# Side-chain replacements in a minibinder against a bacterial nucleotidyltransferase domain

The target is a bacterial polymerase beta nucleotidyltransferase domain-containing protein.

Target sequence: MRFNKIIKNLIDSLGPYNPERIYLFGSWVRDEQDDTSDIDIVLIKETNNSFFERLKEVVPYIAGINRGIDILIYTPQEFKKMLKEGNAFAEMVQDEGVIIYEKKRGRGKKMVSSSAL

Starting minibinder sequence: PPDLLASVEPSKKGGFQIRLAARKITKRDTNKLLDFLVKLYKKLGVNLSQVSLLIHILKETGRPALSVAFRGVPIERVSEKIKKDMKALEYQ

The predicted pose of the binder on its target:
């Protein structure tokens, strides 16, 4: 996957939100993006907050990015359950998505190559 | 013209989206949209994988927009009552 400044800035802005993992999917993964393409991400977040409360919380961390951001936020347990149940969207994200951030001992990396999740 | 506009539009992601656009999108506006969406989500009975948040600058006006997309949900599912409740989010 091609890593660029916009994706790096997005990861940096989301750091304070303290996600467990960020998947990039859609046109940016396939290198099919243009100047108007949204950045499609799934964010895995350990939290007791409801799905919609997570959306309220995340807005400040992504509002400054100069690109449309399309975001969904699941807990690890929710995403695991979706995969177990054969949810088509979750399977697409796992199969076609790229992990661009994964929390390990409090560090993020520019590119995460540990895709054997 | 209202300082905060609300609209229902077809989504490029498939389905429809509910958009708030304003000179500035405040935390209060975000909370109002998302509280409305909780009610709408329950009425529509959709899967959470069908719901996403979009933050964007509208090219035609230069205004920030906050949208929630309902992927794969036909816009015809948006009743006139839902449209009326959505328009109540607008203000001068």
């Amino acid at each position: 996957m091609r890593f660029n400044k916009i994706i790096k800035n997005l990861i940096d802005s989301l750091g304070p939100y303290n996600p467990e993992r960020i998947y990039l999917f859609g046109s940016w993964v396939r290198d099919e993006q243009d100047d108007t393409s949204d950045i499609d991400i799934v964010l895995i977040k350990e939290t007791n907050n409801s799905f919609f409360e997570r959306l309220k919380e995340v807005v400040p961390y992504i509002a400054g990015i100069n690109r449309g951001i399309d975001i969904l936020i699941y807990t690890p347990q929710e995403f695991k359950k979706m995969l177990k149940e054969g949810n088509a969207f979750a399977e697409m994200v796992q199969d076609e998505g790229v992990i661009i951030y994964e929390k390990k001992r409090g560090r993020g990396k520019k590119m995460v190559s540990s895709s054997a999740l | 013209p209202p300082d905060l506009l609300a609209s229902v539009e077809p989504s490029k992601k498939g389905g429809f989206q509910i958009r708030l656009a304003a000179r500035k999108i405040t935390k209060r506006d975000t909370n109002k949209l998302l509280d409305f969406l909780v009610k709408l989500y329950k009425k529509l009975g959709v899967n959470l994988s069908q719901v996403s948040l979009l933050i964007h600058i509208l090219k035609e006006t230069g205004r920030p927009a906050l949208s929630v997309a309902f992927r794969g949900v036909p816009i015809e599912r948006v009743s006139e009552k839902i449209k009326k409740d959505m328009k109540a989010l607008e203000y001068q």

All structures and binding outcomes here are computational estimates, and none has been measured.

## 1. L53Q

Would L53Q, in strand 3 of the starting binder, be considered an affinity-maturing change?

Result: No, it sharply erodes predicted affinity. The binder's Leu53 rests against the target's Leu55 and Ile71 and shares a backbone hydrogen bond with Ile71. With glutamine, the binder cannot be placed reliably, probably because a polar amide is costly to bury among these hydrophobic side chains. The starting design remains the current lead.

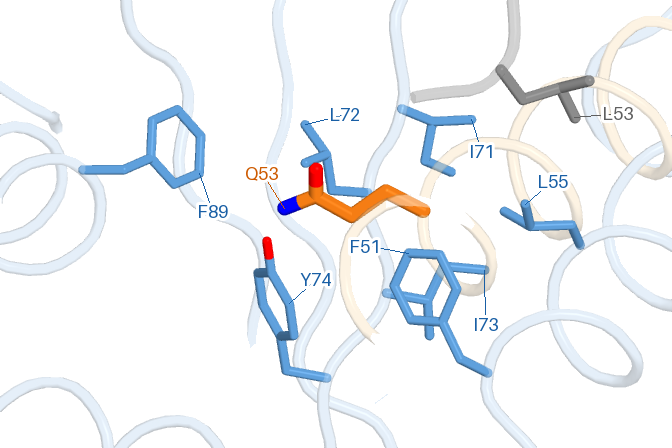
L53Q laid onto the earlier pose, with the old side chain gray, the new one orange and target residues, including Leu55 and Ile71, blue. Each close-up shows one of several predicted models, with close polar atoms joined by dashes; the text goes by what most predictions agree on, which may be fewer bonds.

## 2. L53K

Is L53K expected to be affinity-enhancing, affinity-reducing or affinity-neutral?

Result: Strongly affinity-reducing, by prediction. No dependable binding arrangement emerges for this mutant. Lysine has a hydrocarbon stem, but its charged tip likely suits the target's Leu55 and Ile71 poorly.

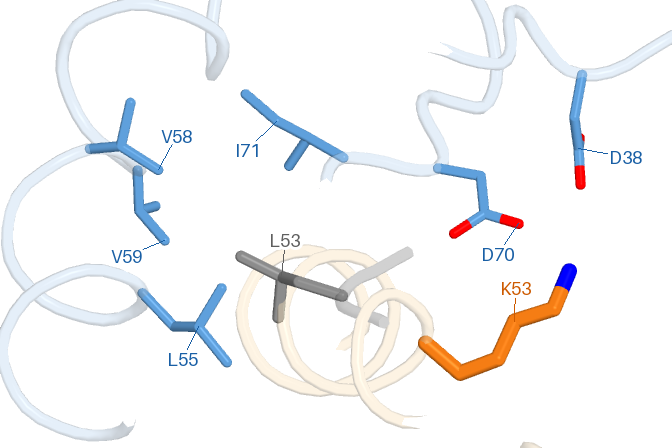
L53K with target residues including Leu55, Val59, Asp70 and Ile71.

## 3. V38E

Does V38E, in the binder's helix 1, reduce binding to the target?

Result: No, it increases predicted binding. Glu38 lies against the target's Phe52, as valine does. Elsewhere, the binder's Leu34 gains contact with Phe52 and its Leu66 with the target's Val59, although its Asp35 comes near the target's like-charged Glu53. Glutamate may cover the ring with its stem while keeping its tip in water. This mutant becomes the current lead.

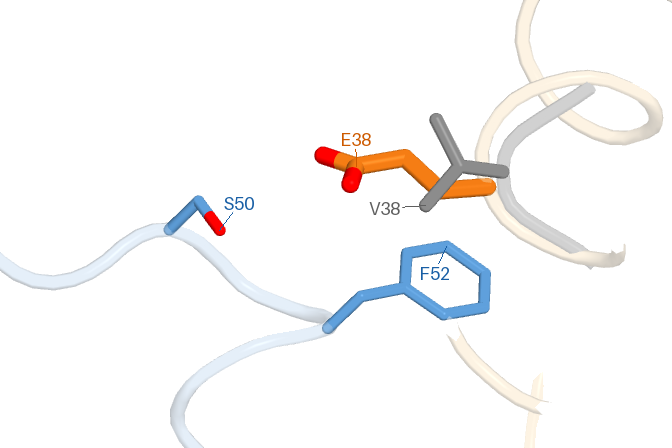
V38E beside the target's Ser50 and Phe52.

## 4. L53R

Does L53R confer improved recognition of the target?

Result: No, predicted recognition is far worse than for the current lead. Leucine's fit against the target's Leu55 and Ile71 gives way to a complex too uncertain to interpret. Arginine's large, charged end is presumably hard to accommodate on this nonpolar patch.

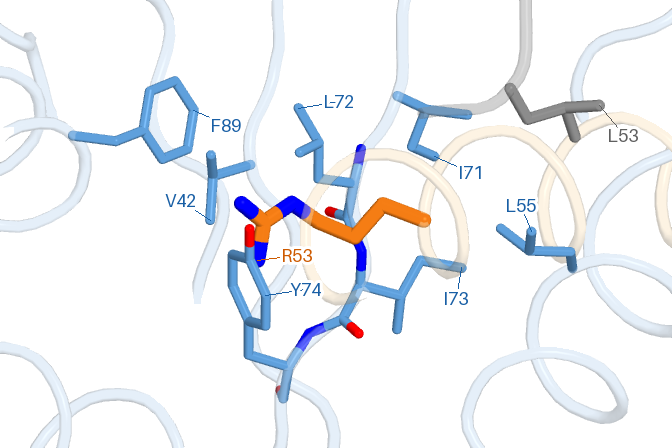
L53R laid onto the earlier pose, with target residues including Leu55, Ile71 and Ile73.

## 5. K12R+E38D+V51E

Would K12R+E38D+V51E, spanning a loop, helix 1 and strand 3, count as affinity-maturing?

Result: No, it severely erodes modelled affinity. Arg12 grazes the target's Asp38, where lysine has no lasting contact, and the binder's Asp38 still meets the target's Phe52. Glu51 loses valine's contact with the target's Phe51. The binder shifts, and its Ser49 leaves the target's Asn87 and Phe89. A charge at position 51 is a plausible cause, but the three replacements are not separated here.

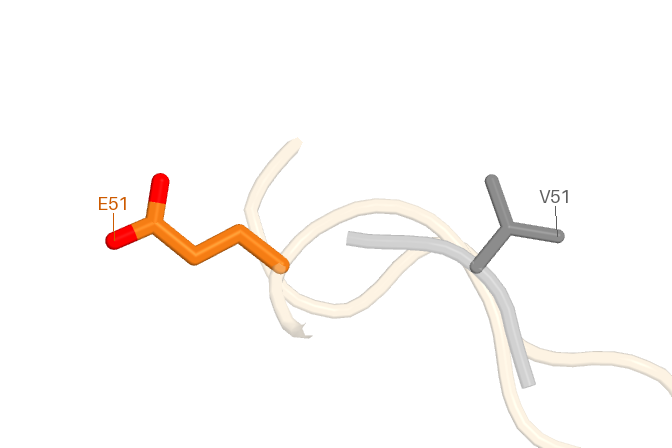
V51E with the old binder laid onto the new pose and no target residue near enough to draw.

## 6. L53F

How would you categorise L53F: affinity-enhancing, affinity-reducing or affinity-neutral?

Result: Affinity-reducing, by a wide predicted margin. Phenylalanine is hydrophobic like leucine, yet the mutant has no well-defined position on the target. This suggests that shape also matters beside the target's Leu55 and Ile71, where a rigid ring may not fit.

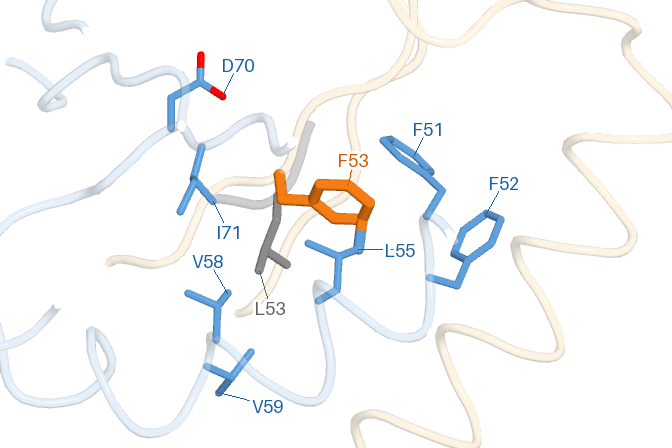
L53F with target residues including Phe51, Phe52, Leu55 and Ile71.

## 7. L53Y

Does L53Y reduce binding to the target?

Result: Yes, it greatly reduces predicted binding, and again no trustworthy complex emerges. Tyrosine brings both a ring and a polar hydroxyl to the space by the target's Leu55 and Ile71. Together, the replacements at position 53 point to a need for a nonpolar side chain of about leucine's shape.

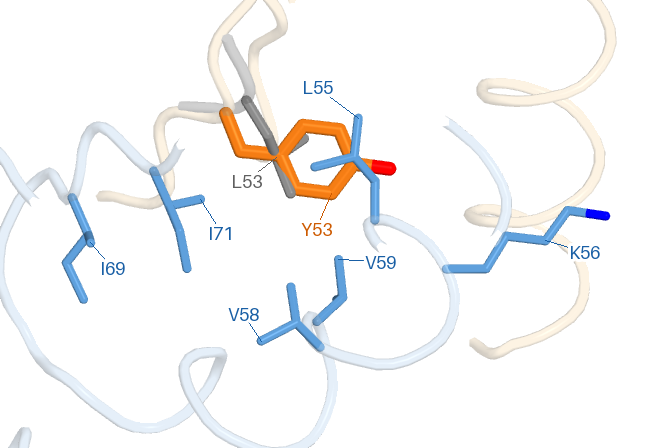
L53Y with target residues including Leu55, Val59, Ile69 and Ile71.

## 8. I55R

Does I55R, further along strand 3, confer improved recognition of the target?

Result: Yes, predicted recognition improves. The binder's Ile55 touches the target's Val59 and Ile62. Arg55 lies along Ile62 and Ala63, keeps the backbone pairing with Ile69, and adds hydrogen bonds to the target's backbone at Ala63, Ile65 and Arg67. Its stem likely preserves nonpolar contact while its tip reaches carbonyl oxygens exposed where a helix gives way to a loop. The current lead is now V38E+I55R.

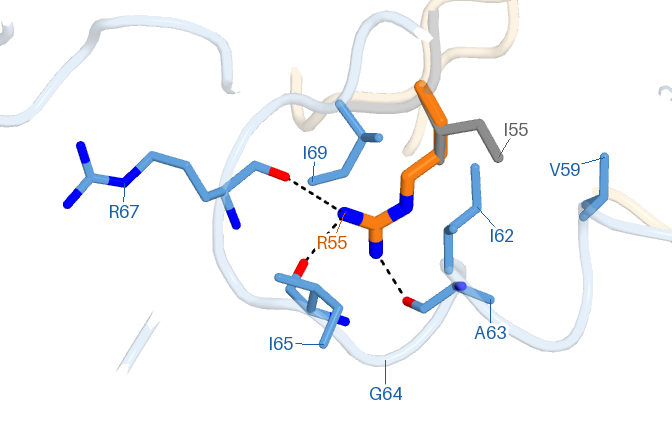
I55R with target residues including Ile62, Ala63, Ile65 and Arg67.

## 9. V51I+H56T+R71I

Would V51I+H56T+R71I be considered an affinity-maturing change?

Result: No, computed affinity falls steeply. In strand 3, Ile51 keeps valine's contacts with the target's Phe51 and Phe52, and Thr56, like histidine, only skims the surface. Replacing the binder's loop residue Arg71 removes a salt bridge to the target's Asp70, and the binder's Lys13 sits less snugly against that aspartate. The lost charge pair is the likeliest explanation, though this mutant does not isolate it.

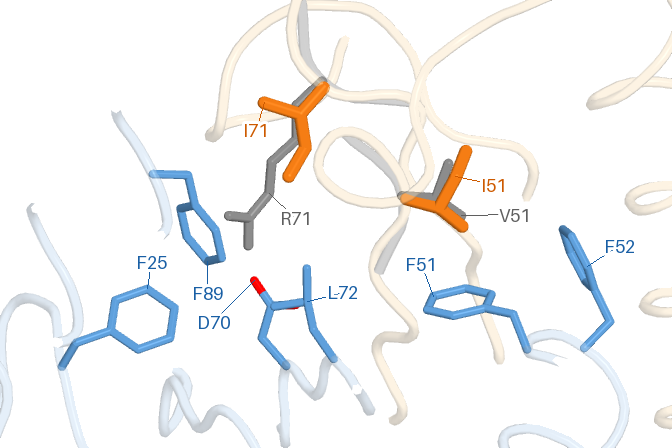
V51I and R71I with target residues including Phe51, Phe52 and Asp70.

## 10. V51N

Which category fits V51N: affinity-enhancing, affinity-reducing or affinity-neutral?

Result: Strongly affinity-reducing in the prediction. The binder's Val51 nestles against the target's Phe51 and Phe52, whereas Asn51 holds no stable contact. The binder moves, losing contacts that include the hydrogen bond from its Ser52 to the target's Asp70. This single replacement suggests that nonpolar contact at position 51 helps seat the whole binder.

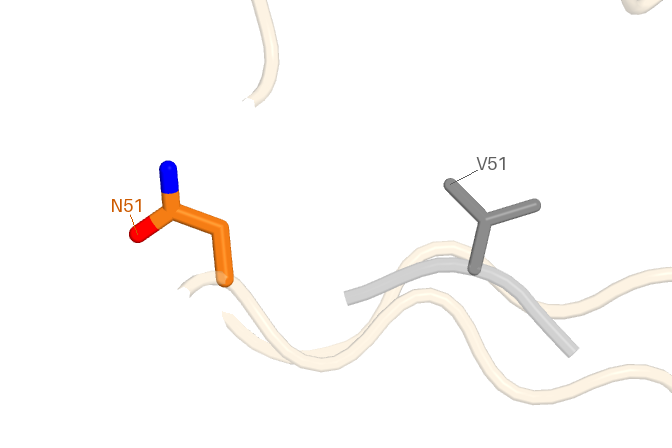
V51N with the old binder laid onto the new pose and no target residue within drawing range.

## 11. S49D

Does S49D, in the loop before strand 3, reduce binding to the target?

Result: Yes, it reduces predicted binding. Asp49 retains serine's hydrogen bond to the target's Asn87 but gives up the contact with Phe89, while the binder's Leu48 picks up the target's Glu78. A carboxylate is probably a poorer neighbour for the aromatic ring than a small, neutral hydroxyl.

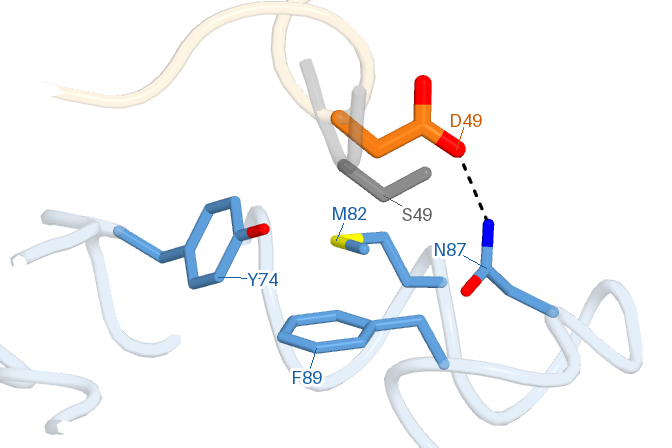
S49D with the target's Tyr74, Met82, Asn87 and Phe89.

## 12. E38Y+L54Y+R71L

Does E38Y+L54Y+R71L confer improved recognition of the target?

Result: No, modelled recognition worsens greatly. Tyr38 maintains contact with the target's Phe52. In strand 3, Tyr54 extends leucine's contact with the target's Asp70 to Gly68, Ile69 and Asp38, forming a hydrogen bond to the last. However, Leu71 cannot make arginine's salt bridge to Asp70. Both mutants lacking Arg71 fare badly, which implicates that bridge without proving its role.

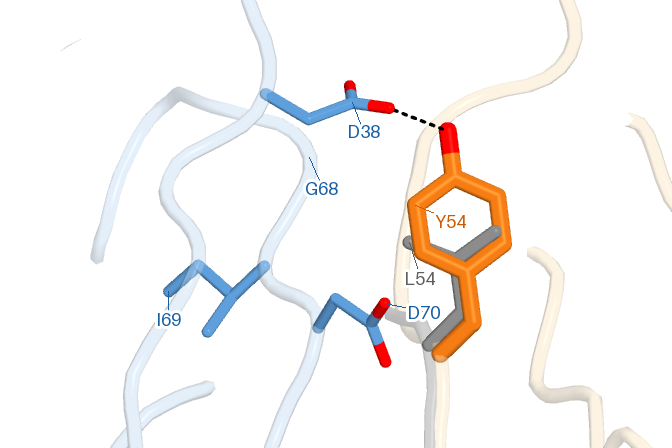
L54Y with the target's Asp38, Gly68, Ile69 and Asp70.

## 13. L34V

Would L34V, in helix 1, count as an affinity-maturing change?

Result: Yes, it is predicted to mature affinity. The shorter Val34 keeps leucine's contacts with the target's Phe52 and Lys56 but loses Leu55. Meanwhile, the binder's Leu37 reaches Phe52 and its Lys12 forms a salt bridge with the target's Asp38. A smaller side chain may let the helix settle more comfortably. The current lead becomes L34V+V38E+I55R.

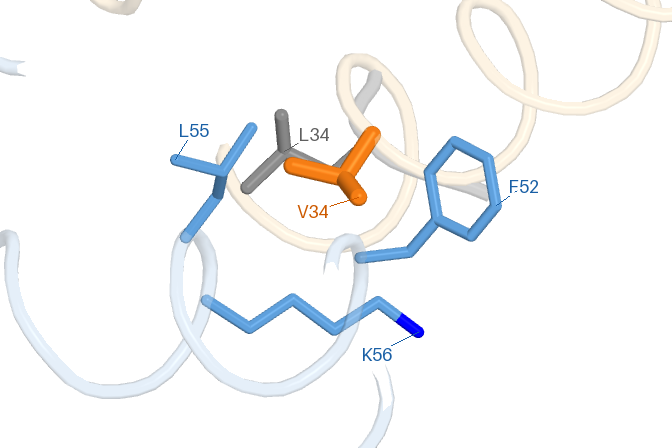
L34V with the target's Phe52, Leu55 and Lys56.

## 14. L54G

How would you categorise L54G: affinity-enhancing, affinity-reducing or affinity-neutral?

Result: Affinity-reducing, as computed. The binder's Leu54 leans on the target's Asp38 and Asp70, while glycine only brushes Ile69 and Asp70. The salt bridge from the binder's Lys12 also disappears. Glycine removes contact surface and may make the strand too flexible.

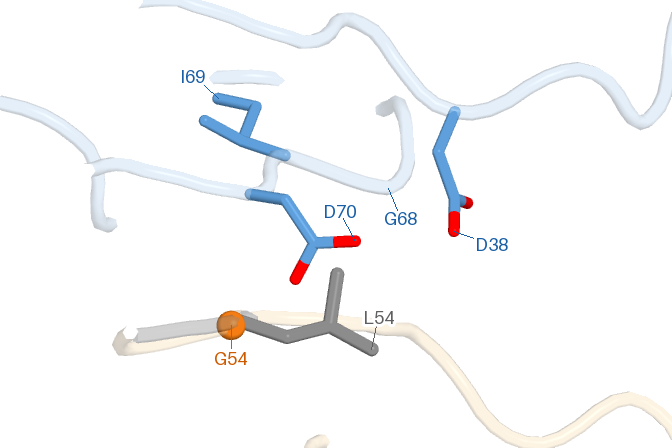
L54G with the target's Asp38, Gly68, Ile69 and Asp70.

## 15. I18L+H56Q+A69I

Does I18L+H56Q+A69I, in strands 2, 3 and 4, reduce binding to the target?

Result: No, predicted binding increases. Position 18 has no persistent target contact before or after. Gln56 skims the target's Gly68, as histidine does, and also Asp38, while the binder's Ile69 newly grazes Asp70. Elsewhere, the binder's Lys13, Val34 and Leu54 gain packing, and Lys12 loses its salt bridge. These small shifts do not clearly explain the gain, and no single replacement can be credited. All three join the current lead.

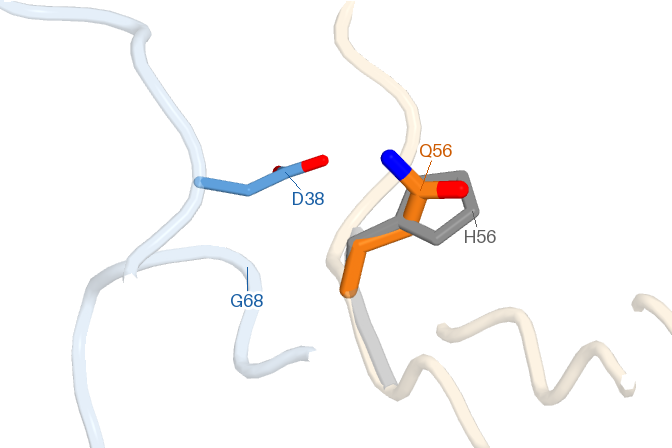
H56Q beside the target's Asp38 and Gly68.

## 16. E38Q

Does E38Q confer improved recognition of the target?

Result: No, predicted recognition is essentially unaffected. Gln38 meets the target's Phe52 as glutamate does, although the binder's Val34 loses touch with Leu55. The negative charge at binder position 38 therefore seems dispensable. The current lead keeps Glu38.

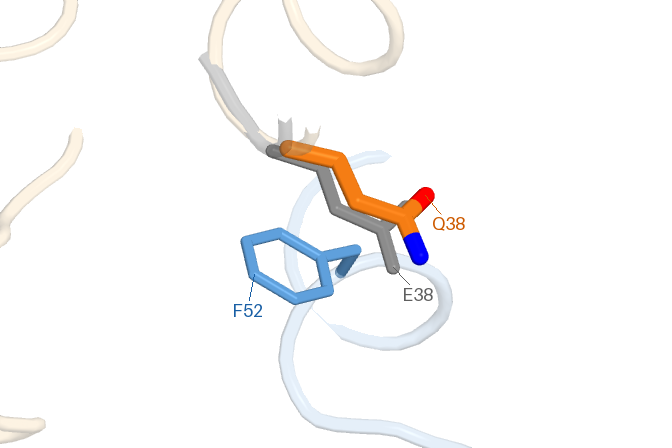
E38Q beside the target's Phe52.

## What this target wants from a binder

The best design overall carries I18L+L34V+V38E+I55R+H56Q+A69I and is predicted to bind far better than the start.

Final sequence: PPDLLASVEPSKKGGFQLRLAARKITKRDTNKLVDFLEKLYKKLGVNLSQVSLLRQILKETGRPALSVIFRGVPIERVSEKIKKDMKALEYQ

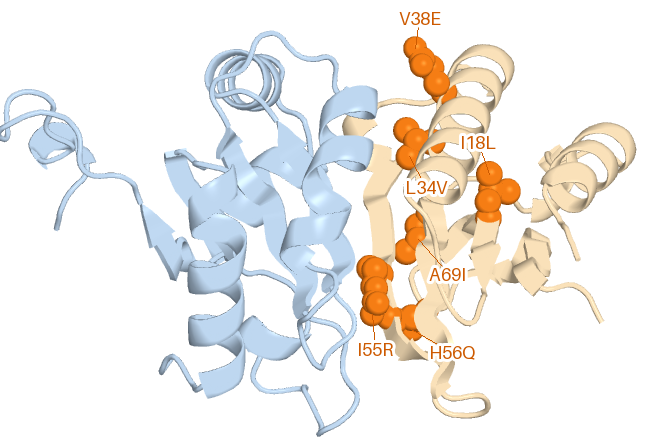
The final complex, with the target pale blue, the binder pale orange and side chains that differ from the start as orange spheres.

The predictions favor a binder whose strand 3 pairs with the target's backbone at Ile69 and Ile71. Along that strand, they favor aliphatic Val51 and Leu53 facing the target's hydrophobic patch, leucine at 54, and arginine at 55 to reach the target's backbone around Ala63.

In helix 1, they favor a compact valine at 34 and glutamate or glutamine at 38, both against the target's Phe52. In the loops, they favor keeping the small, neutral Ser49 and the positive Lys13 and Arg71, which face the target's acidic patch around Asp70, though neither charge is tested alone.

The replacements to avoid, by these predictions, are polar, charged or aromatic residues at binder position 53, polar residues at 51, aspartate at 49, glycine at 54 and, less certainly, hydrophobic residues at 71.